# Substitutions at a nanobody interface with a STAS/SEC14 domain protein

The nanobody covered a surface formed by one face of a helix, the neighboring N-terminal strands and a connecting loop. This surface belonged to a STAS/SEC14 domain-containing protein from a Marinilabiliales bacterium. All structures and effects were computed rather than measured, with variants judged by their predicted interfaces.

Target sequence: MIEKRKDEFGEYLFVKSNSMVNIEDMIAGIQYLENDNSLPRKLRIIEDARSAEVNFSPIDTSELSEHMHKVALKYDYIKHAVIHSNPRNTAMAMLVQKNKKDQNYFLEVFSTFEGAIHWLKNS

Starting nanobody: QVQLQESGGGLVQAGGSLRLSCAVSGITGPIKLRYWYRQAPGKQRELVAIIVGKSMTLYADSAKGRFTISRDNTKNTVYLQMDNLKPEDTAVYYCNAGDGSAQYWGQGTQVTVSS

Here is the predicted structure of the unmutated complex.
């Protein structure tokens, strides 16, 4: 589920993932960001993945990082907070985060919604 | 060559329902993004719904709670279930498929809602 929401800082995306998520689903999400020309150039995303099952390997993180780099060229920046509730999914998200270098795509991993919102508002 | 074919349009009374279908052919790889747009006479084309990947959805405010986008992976087909139709829903409905760099359009199907 994707929703366009507003707060005191403008429009942001809320994403809720409730099913098995593989590399193809993640790339499709990035392709949506590439195709939607109505989104702010300073893009904020909060992704609630606490109910998702992530099904990809560490090898897939390189492919995902290339797509993230490409989409970031469209925006001034992307701030993407991902909320995970289990250690394996958290570790996989952190591997994706570490494969990114000096890109305008800022990915951070959180265990709570409140932590994610605080980061999006203060960084 | 990628081709999209809409079907399921027609004339329906207000409060009624229609199910639109969009079949995709000529694909050599997966197309993950599927869109429904509509264009009423004298108006700009507007987004109705998106399905991203397998089941991630987004709806325009005018469609929320009344329309449902879905896909059948075995038939490479996307659907728009339209319930509680209103005269304001009268438009040509277009499906669109995207892969991040290219978009493909169907020819459109007319939906007419009578009062």

Numbering runs sequentially along each chain and follows no antibody scheme. Each step modified the parent, meaning the best design up to that point.

## The helix around target Asn35

Step 1 introduced Tyr35Phe/Gly53Lys. Binder Tyr35 in CDR1 had hydrogen-bonded to target Asn35, and Gly53 in CDR2 had grazed target Asp25 and Ala28. Predicted binding after these substitutions was much weaker, and the variant could not be placed reliably. The missing hydroxyl or a lysine crowding the helix may have been responsible.

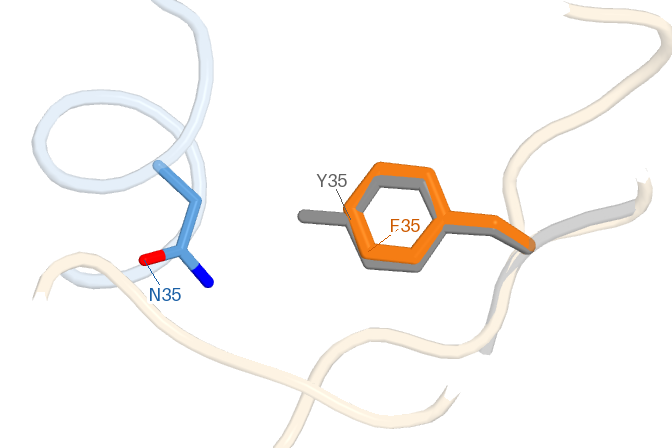
Tyr35Phe is overlaid on the parent's pose, with the old side chain gray, the new one orange and target Asn35 blue. Dashes in these pictures mark polar contacts in a single prediction; the discussion ignores those that don't recur across predictions.

Step 2, Tyr35Trp/Gly98Glu, changed the same tyrosine and a CDR3 glycine that lightly touched target Asn35. In terms of predicted binding, it was a large setback from the parent. No dependable complex emerged. Both substitutions added bulk near target Asn35, but their effects could not be separated.

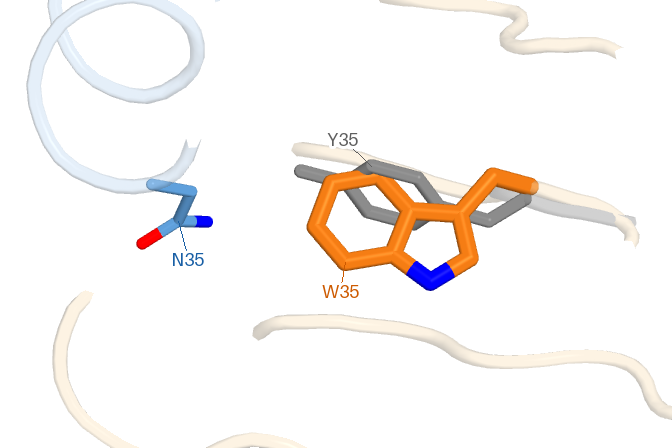
Tyr35Trp is overlaid on the parent's pose beside target Asn35.

## CDR2 and the adjoining helix face

Step 3 made Lys54His/Met56Leu in CDR2. Lys54 had grazed target Asp25, while Met56 had rested against target Met1, Ile2 and Val15. When the pair was introduced, predicted binding improved, and the variant became the parent. Leu56 kept the same hydrophobic partners, and His54 formed a backbone hydrogen bond with target Asp25. Hydrogen bonds also appeared from binder Pro30 (through the backbone) to target Gln31 and from binder Ser55 to target Ser19. The loop may have seated better, although neither substitution could be credited alone.

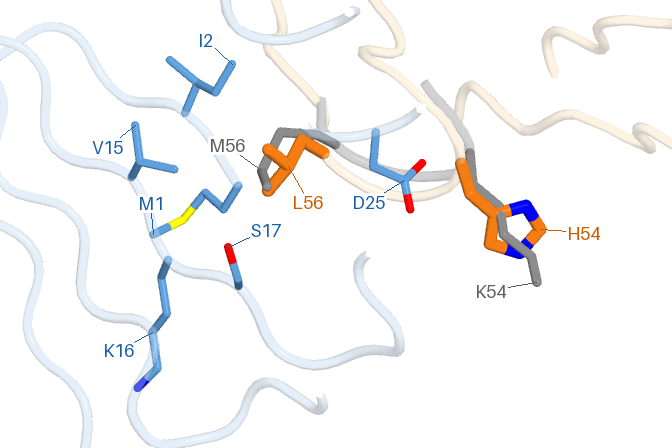
Lys54His/Met56Leu is shown with target Met1, Ile2, Val15 and Asp25.

Step 4, Leu33Trp, replaced a CDR1 leucine nestled among target Ala28, Gln31, Tyr32 and Asn35. In this binder, the substitution sharply reduced predicted binding. The pose became uncertain, suggesting that the indole was too large for this patch of helix.

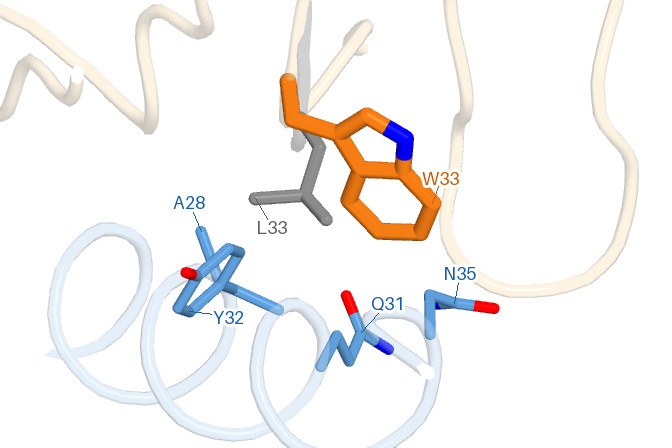
Leu33Trp is shown with target Ala28, Gln31, Tyr32 and Asn35.

Step 5 introduced His54Arg/Ser101Asp. His54 had made its backbone bond to target Asp25, and Ser101 in CDR3 had brushed target Asn35. Modelled binding afterward was stronger, and both substitutions were carried forward. Arg54 kept the backbone bond, formed a salt bridge with target Asp25 and hydrogen-bonded to the backbone of target Met20. Asp101 only grazed target Lys70. Binder Lys32 gained contact with target Ile27, while binder Pro30 and Tyr35 lost their hydrogen bonds. Arginine's reach and charge offered a plausible explanation, though this step did not isolate them.

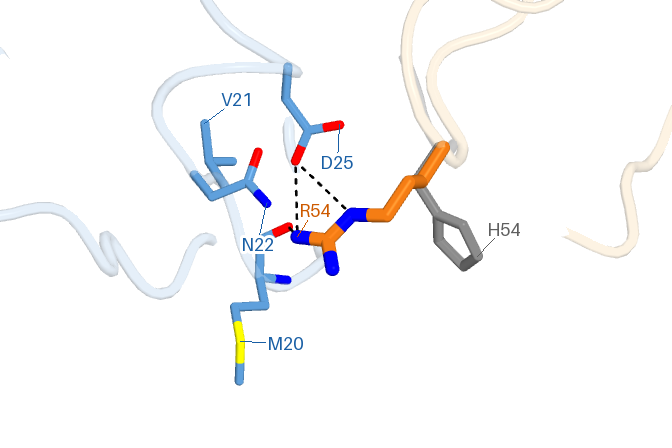
His54Arg is shown with target Met20, Val21, Asn22 and Asp25.

Step 6, Leu33Phe, altered the leucine lying against target Gln31, Tyr32 and Asn35. In predicted binding, it fell far behind the parent, and no reliable pose was found. As with tryptophan, a rigid aromatic ring probably fitted poorly in the space that leucine occupied.

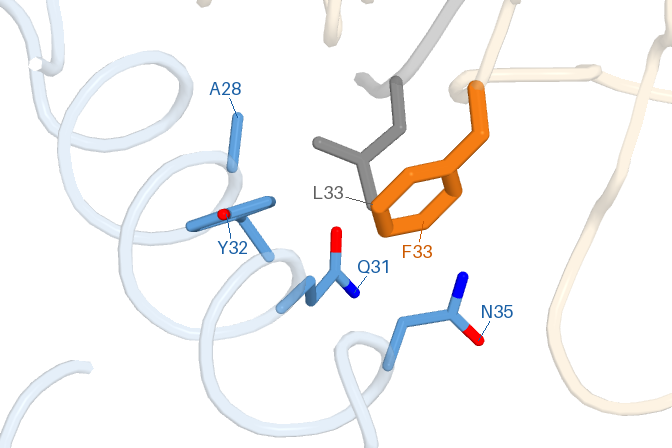
Leu33Phe is shown with target Ala28, Gln31, Tyr32 and Asn35.

Step 7, Arg54Phe, replaced the arginine linking target Asp25 and Met20. When it entered the parent, predicted binding declined steeply. Phe54 retained only the backbone bond to Asp25. Binder Lys32 lost target Ile27, and binder Asp99 gained a backbone hydrogen bond to target Gln31. The decline likely arose because a phenyl ring supplies neither positive charge nor hydrogen-bond donors.

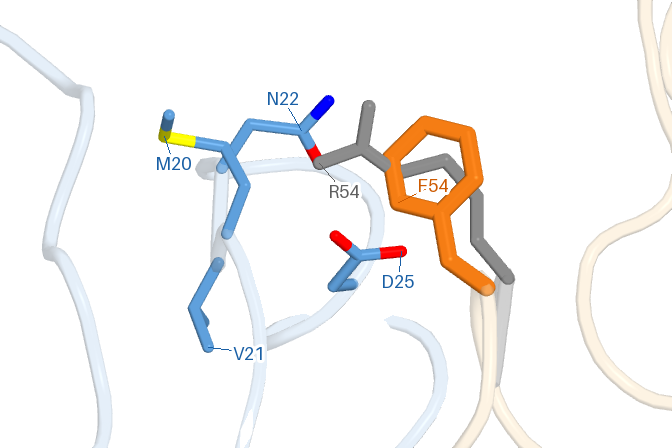
Arg54Phe is shown with target Met20, Val21, Asn22 and Asp25.

Step 8 made Gly53Ser/Leu56Tyr. The glycine had skimmed target Asp25 and Ala28, and the leucine had contacted target Met1, Ile2 and Val15. The pair greatly reduced computed binding and left no credible placement. Either larger residue could have crowded CDR2, and serine might also have restricted its backbone.

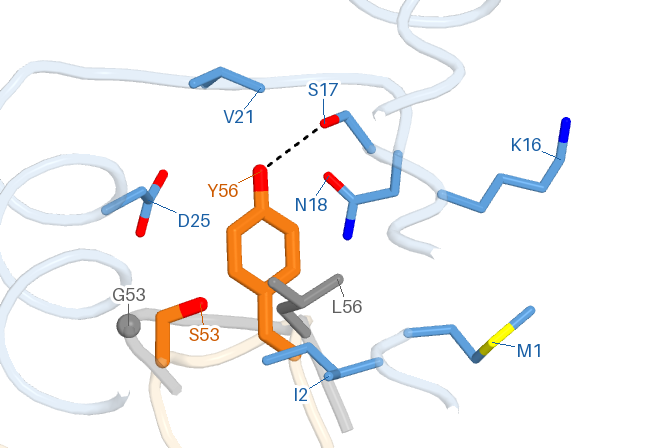
Gly53Ser/Leu56Tyr is shown with target residues including Met1, Ile2, Val21 and Asp25.

Step 9 introduced Ile50Trp/Gly100Arg. Ile50 in CDR2 had leaned on target Tyr32, and Gly100 in CDR3 had lightly touched target Gln31, Glu34 and Asn35. Predicted binding after the change was far weaker. Excess bulk against the helix was plausible, but without a trustworthy pose the cause remained open.

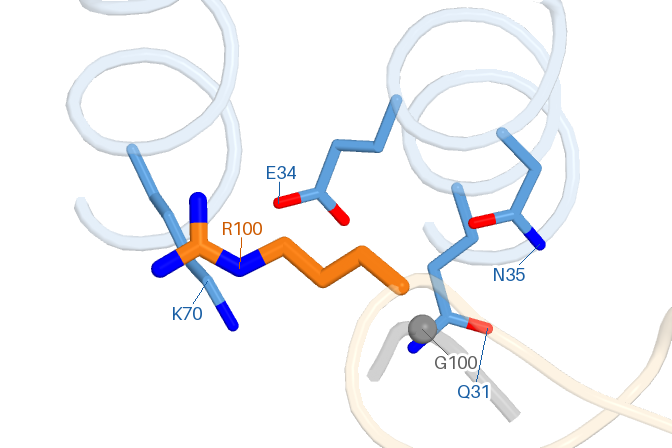
Gly100Arg is overlaid on the parent's pose near target Gln31, Glu34, Asn35 and Lys70.

Step 10, Pro30Ile, changed a CDR1 residue with no persistent target contact. In terms of predicted binding, it was neither a gain nor a loss, and the parent kept proline. Ile30 likewise found no steady partner, which probably explained the tolerance, although binder Lys32 lost contact with target Ile27.

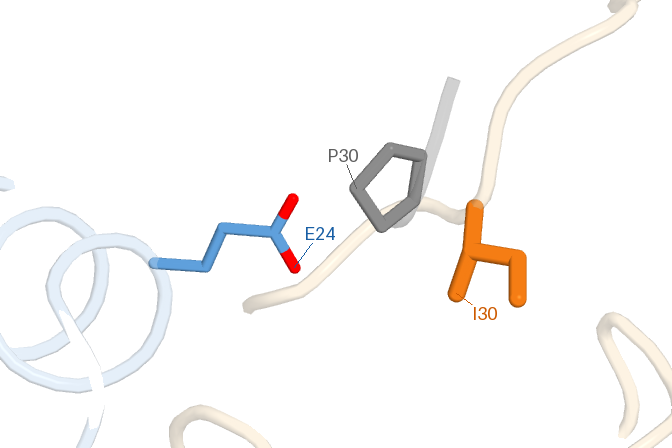
Pro30Ile is shown with target Glu24.

Step 11, Arg54Tyr, returned to the arginine bonded to target Asp25 and Met20. With tyrosine introduced, modelled binding declined markedly. Only the backbone bond to Asp25 survived at this position, and binder Lys32 again lost target Ile27. A hydroxyl on the ring apparently could not stand in for the charged guanidinium group.

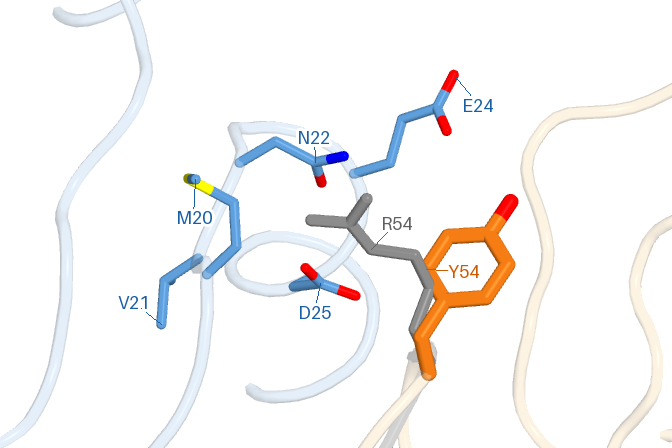
Arg54Tyr is shown with target Met20, Val21, Asn22, Glu24 and Asp25.

Step 12, Leu56Gly, removed the side chain facing target Met1, Ile2 and Val15. In this binder, it strongly reduced predicted binding. Gly56 merely brushed Met1, and binder Lys32 lost target Ile27. Glycine probably left the hydrophobic patch on the strands uncovered and may have loosened the loop.

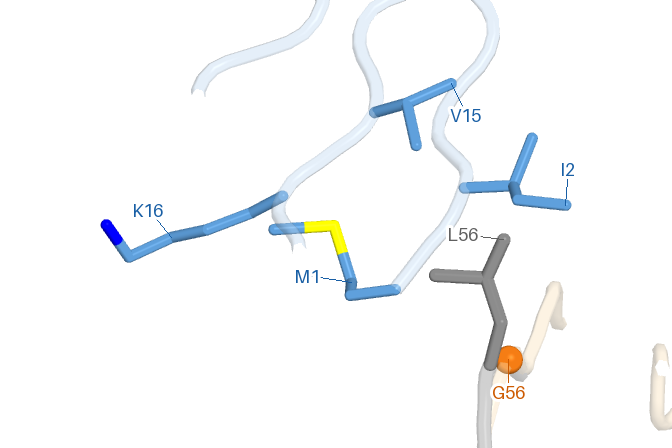
Leu56Gly is shown with target Met1, Ile2, Val15 and Lys16.

## CDR1 and CDR3 along the helix

Step 13, Leu33Ile, shifted the branch point of the side chain touching target Gln31, Tyr32 and Asn35. Predicted binding afterward was about the same, and leucine was retained. Ile33 kept target Gln31 and Tyr32 but not Asn35. Together with the aromatic variants, this suggested that moderate aliphatic size mattered more than exact shape.

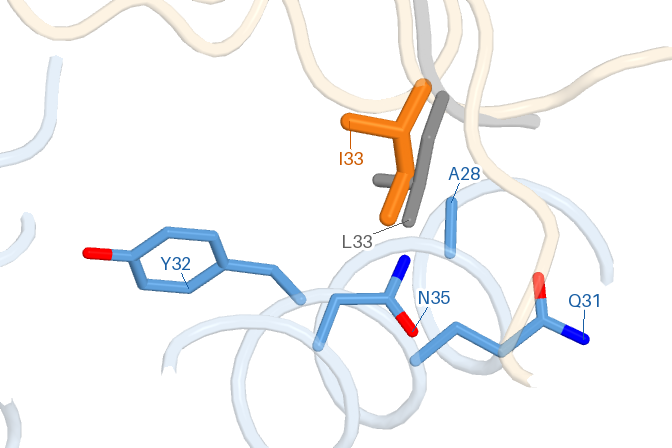
Leu33Ile is shown with target Ala28, Gln31, Tyr32 and Asn35.

Step 14, Gly98Lys, added a side chain at a CDR3 position that by then had no stable target contact. In predicted binding, it was an improvement over the parent and was adopted. Lys98 lay against target Asn35, so its length probably extended the interface across a gap that glycine could not span.

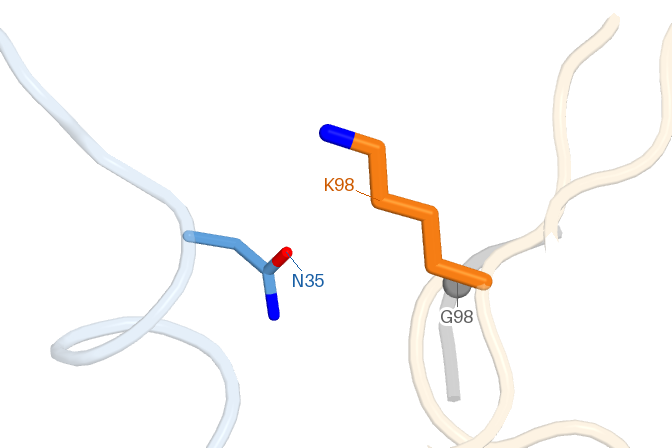
Gly98Lys is shown with target Asn35.

Step 15, Lys32Tyr, replaced a CDR1 lysine that had contacted target Glu24, Ile27 and Ala28 and formed a salt bridge with Glu24. When it was introduced, predicted binding improved, giving a new parent. Binder Tyr32 rested only against target Glu24, and binder Leu33 lost target Asn35, while framework Lys64 of the binder gained a salt bridge to target Glu3. The local contacts did not readily explain the gain.

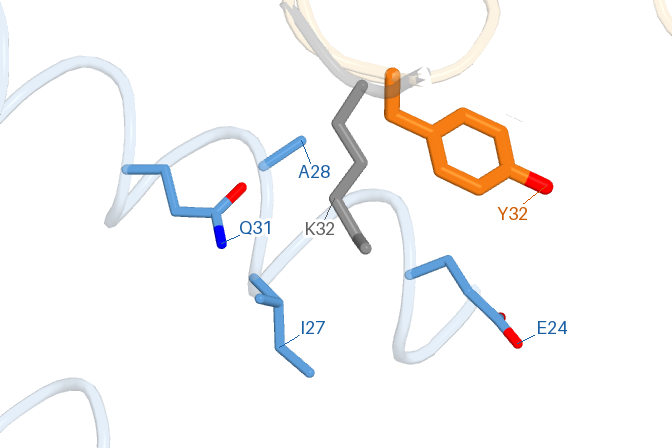
Lys32Tyr is shown with target Glu24, Ile27, Ala28 and Gln31.

Step 16, Tyr35Asn, shortened a binder residue that now only grazed target Asn35. The substitution reduced predicted binding and was not kept. The new asparagine made no lasting target contact, although binder Tyr32 gained contacts with target Ile27, Ala28 and Gln31. The ring at position 35 may have supported neighboring binder loops, a role that target contacts would not reveal.

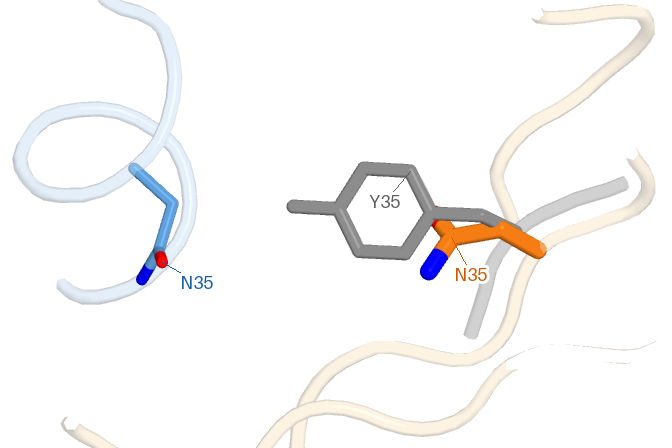
The binder's Tyr35Asn is shown with target Asn35.

## The strand patch and the helix end

Step 17 introduced Tyr35Ile/Leu56Pro. The tyrosine had brushed target Asn35, and the leucine had covered target Met1, Ile2 and Val15. Predicted binding after this pair was much weaker, with no well-defined pose. Proline may have distorted the backbone beside binder Thr57, which hydrogen-bonded to target Ile2, but loss of the tyrosine could also have contributed.

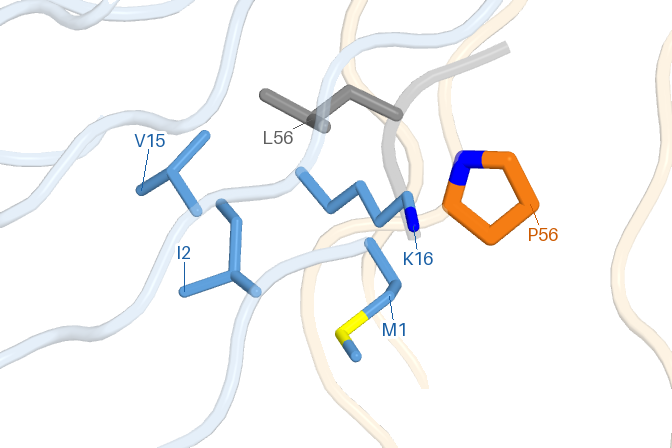
Leu56Pro is overlaid on the parent's pose with target Met1, Ile2, Val15 and Lys16.

Step 18, Lys98Arg, exchanged the lysine resting on target Asn35. In terms of computed binding, it was roughly level with the parent, so lysine stayed. Arg98 kept the contact and added a hydrogen bond to target Asn35, which binder Leu33 also touched again. However, binder Arg54 lost its bond to target Met20, and binder Lys64 lost its salt bridge to target Glu3. These changes may have offset each other.

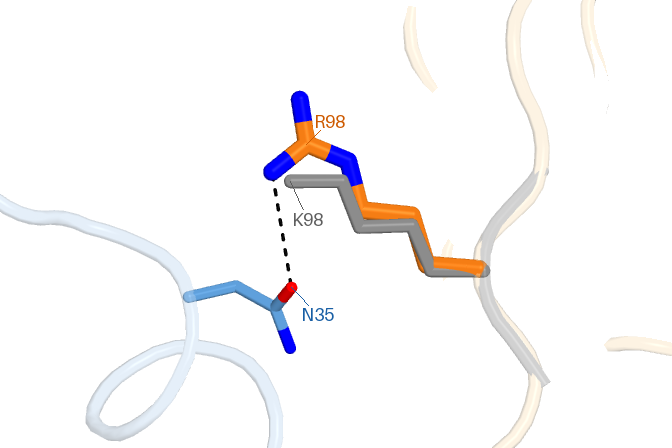
Lys98Arg is shown with target Asn35.

Step 19, Leu58Phe, enlarged a CDR2 residue lying against target Ile2. When it was introduced, predicted binding held about steady, and the parent was retained. Phe58 reached target Lys4 as well as Ile2, while the salt bridge from binder Lys64 to target Glu3 disappeared. This site seemed to have room for a ring without benefiting from it.

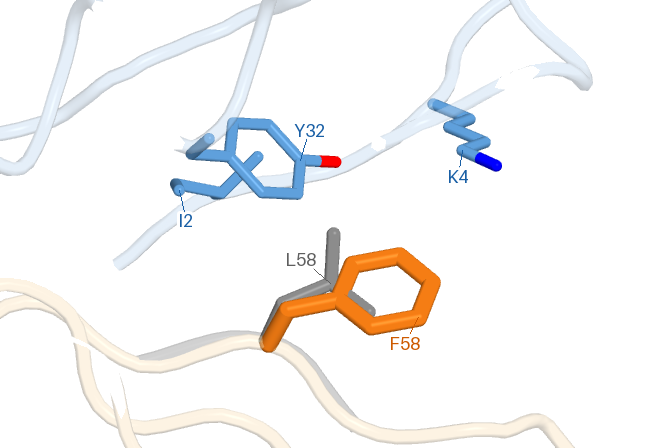
Leu58Phe is shown with target Ile2, Lys4 and Tyr32.

## The interface as a whole

The best design came from step 15 and carried Lys32Tyr/Lys54Arg/Met56Leu/Gly98Lys/Ser101Asp. Its interface was modelled with confidence, and its predicted binding was far stronger than that of the starting nanobody.

Final nanobody: QVQLQESGGGLVQAGGSLRLSCAVSGITGPIYLRYWYRQAPGKQRELVAIIVGRSLTLYADSAKGRFTISRDNTKNTVYLQMDNLKPEDTAVYYCNAKDGDAQYWGQGTQVTVSS

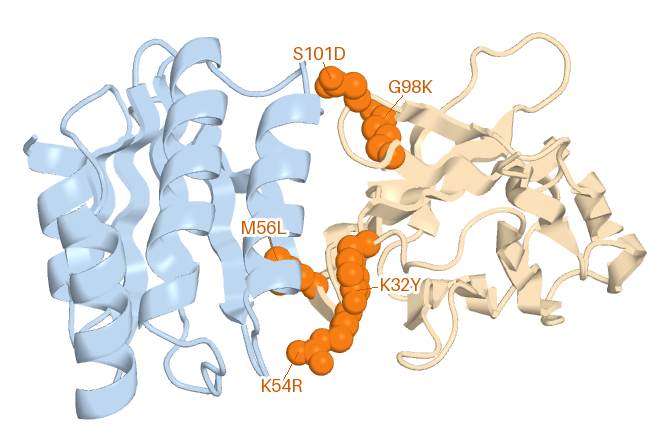
The final complex is shown with the target pale blue, the binder pale orange and side chains that differ from the start as orange spheres.

The predictions favored an interface carried largely by CDR2. They called for arginine at binder position 54, engaging target Asp25 and the Met20 backbone, and an aliphatic residue such as leucine at 56, covering target Met1, Ile2 and Val15. Binder Ser55 bonded to target Ser19, binder Thr57 and Leu58 held target Ile2, and binder Ile50 and Val52 met target Tyr32. Along the helix, the preferred binder residues were leucine or isoleucine at 33, tyrosine at 32 and 35, and a long basic side chain at 98.

The predictions disfavored aromatic rings at binder positions 33 and 54, glycine at 56 and asparagine at 35. Replacing Gly53, enlarging Ile50 or Gly100, and placing glutamate at 98 or tyrosine or proline at 56 also warranted caution, although these were tested only alongside other substitutions.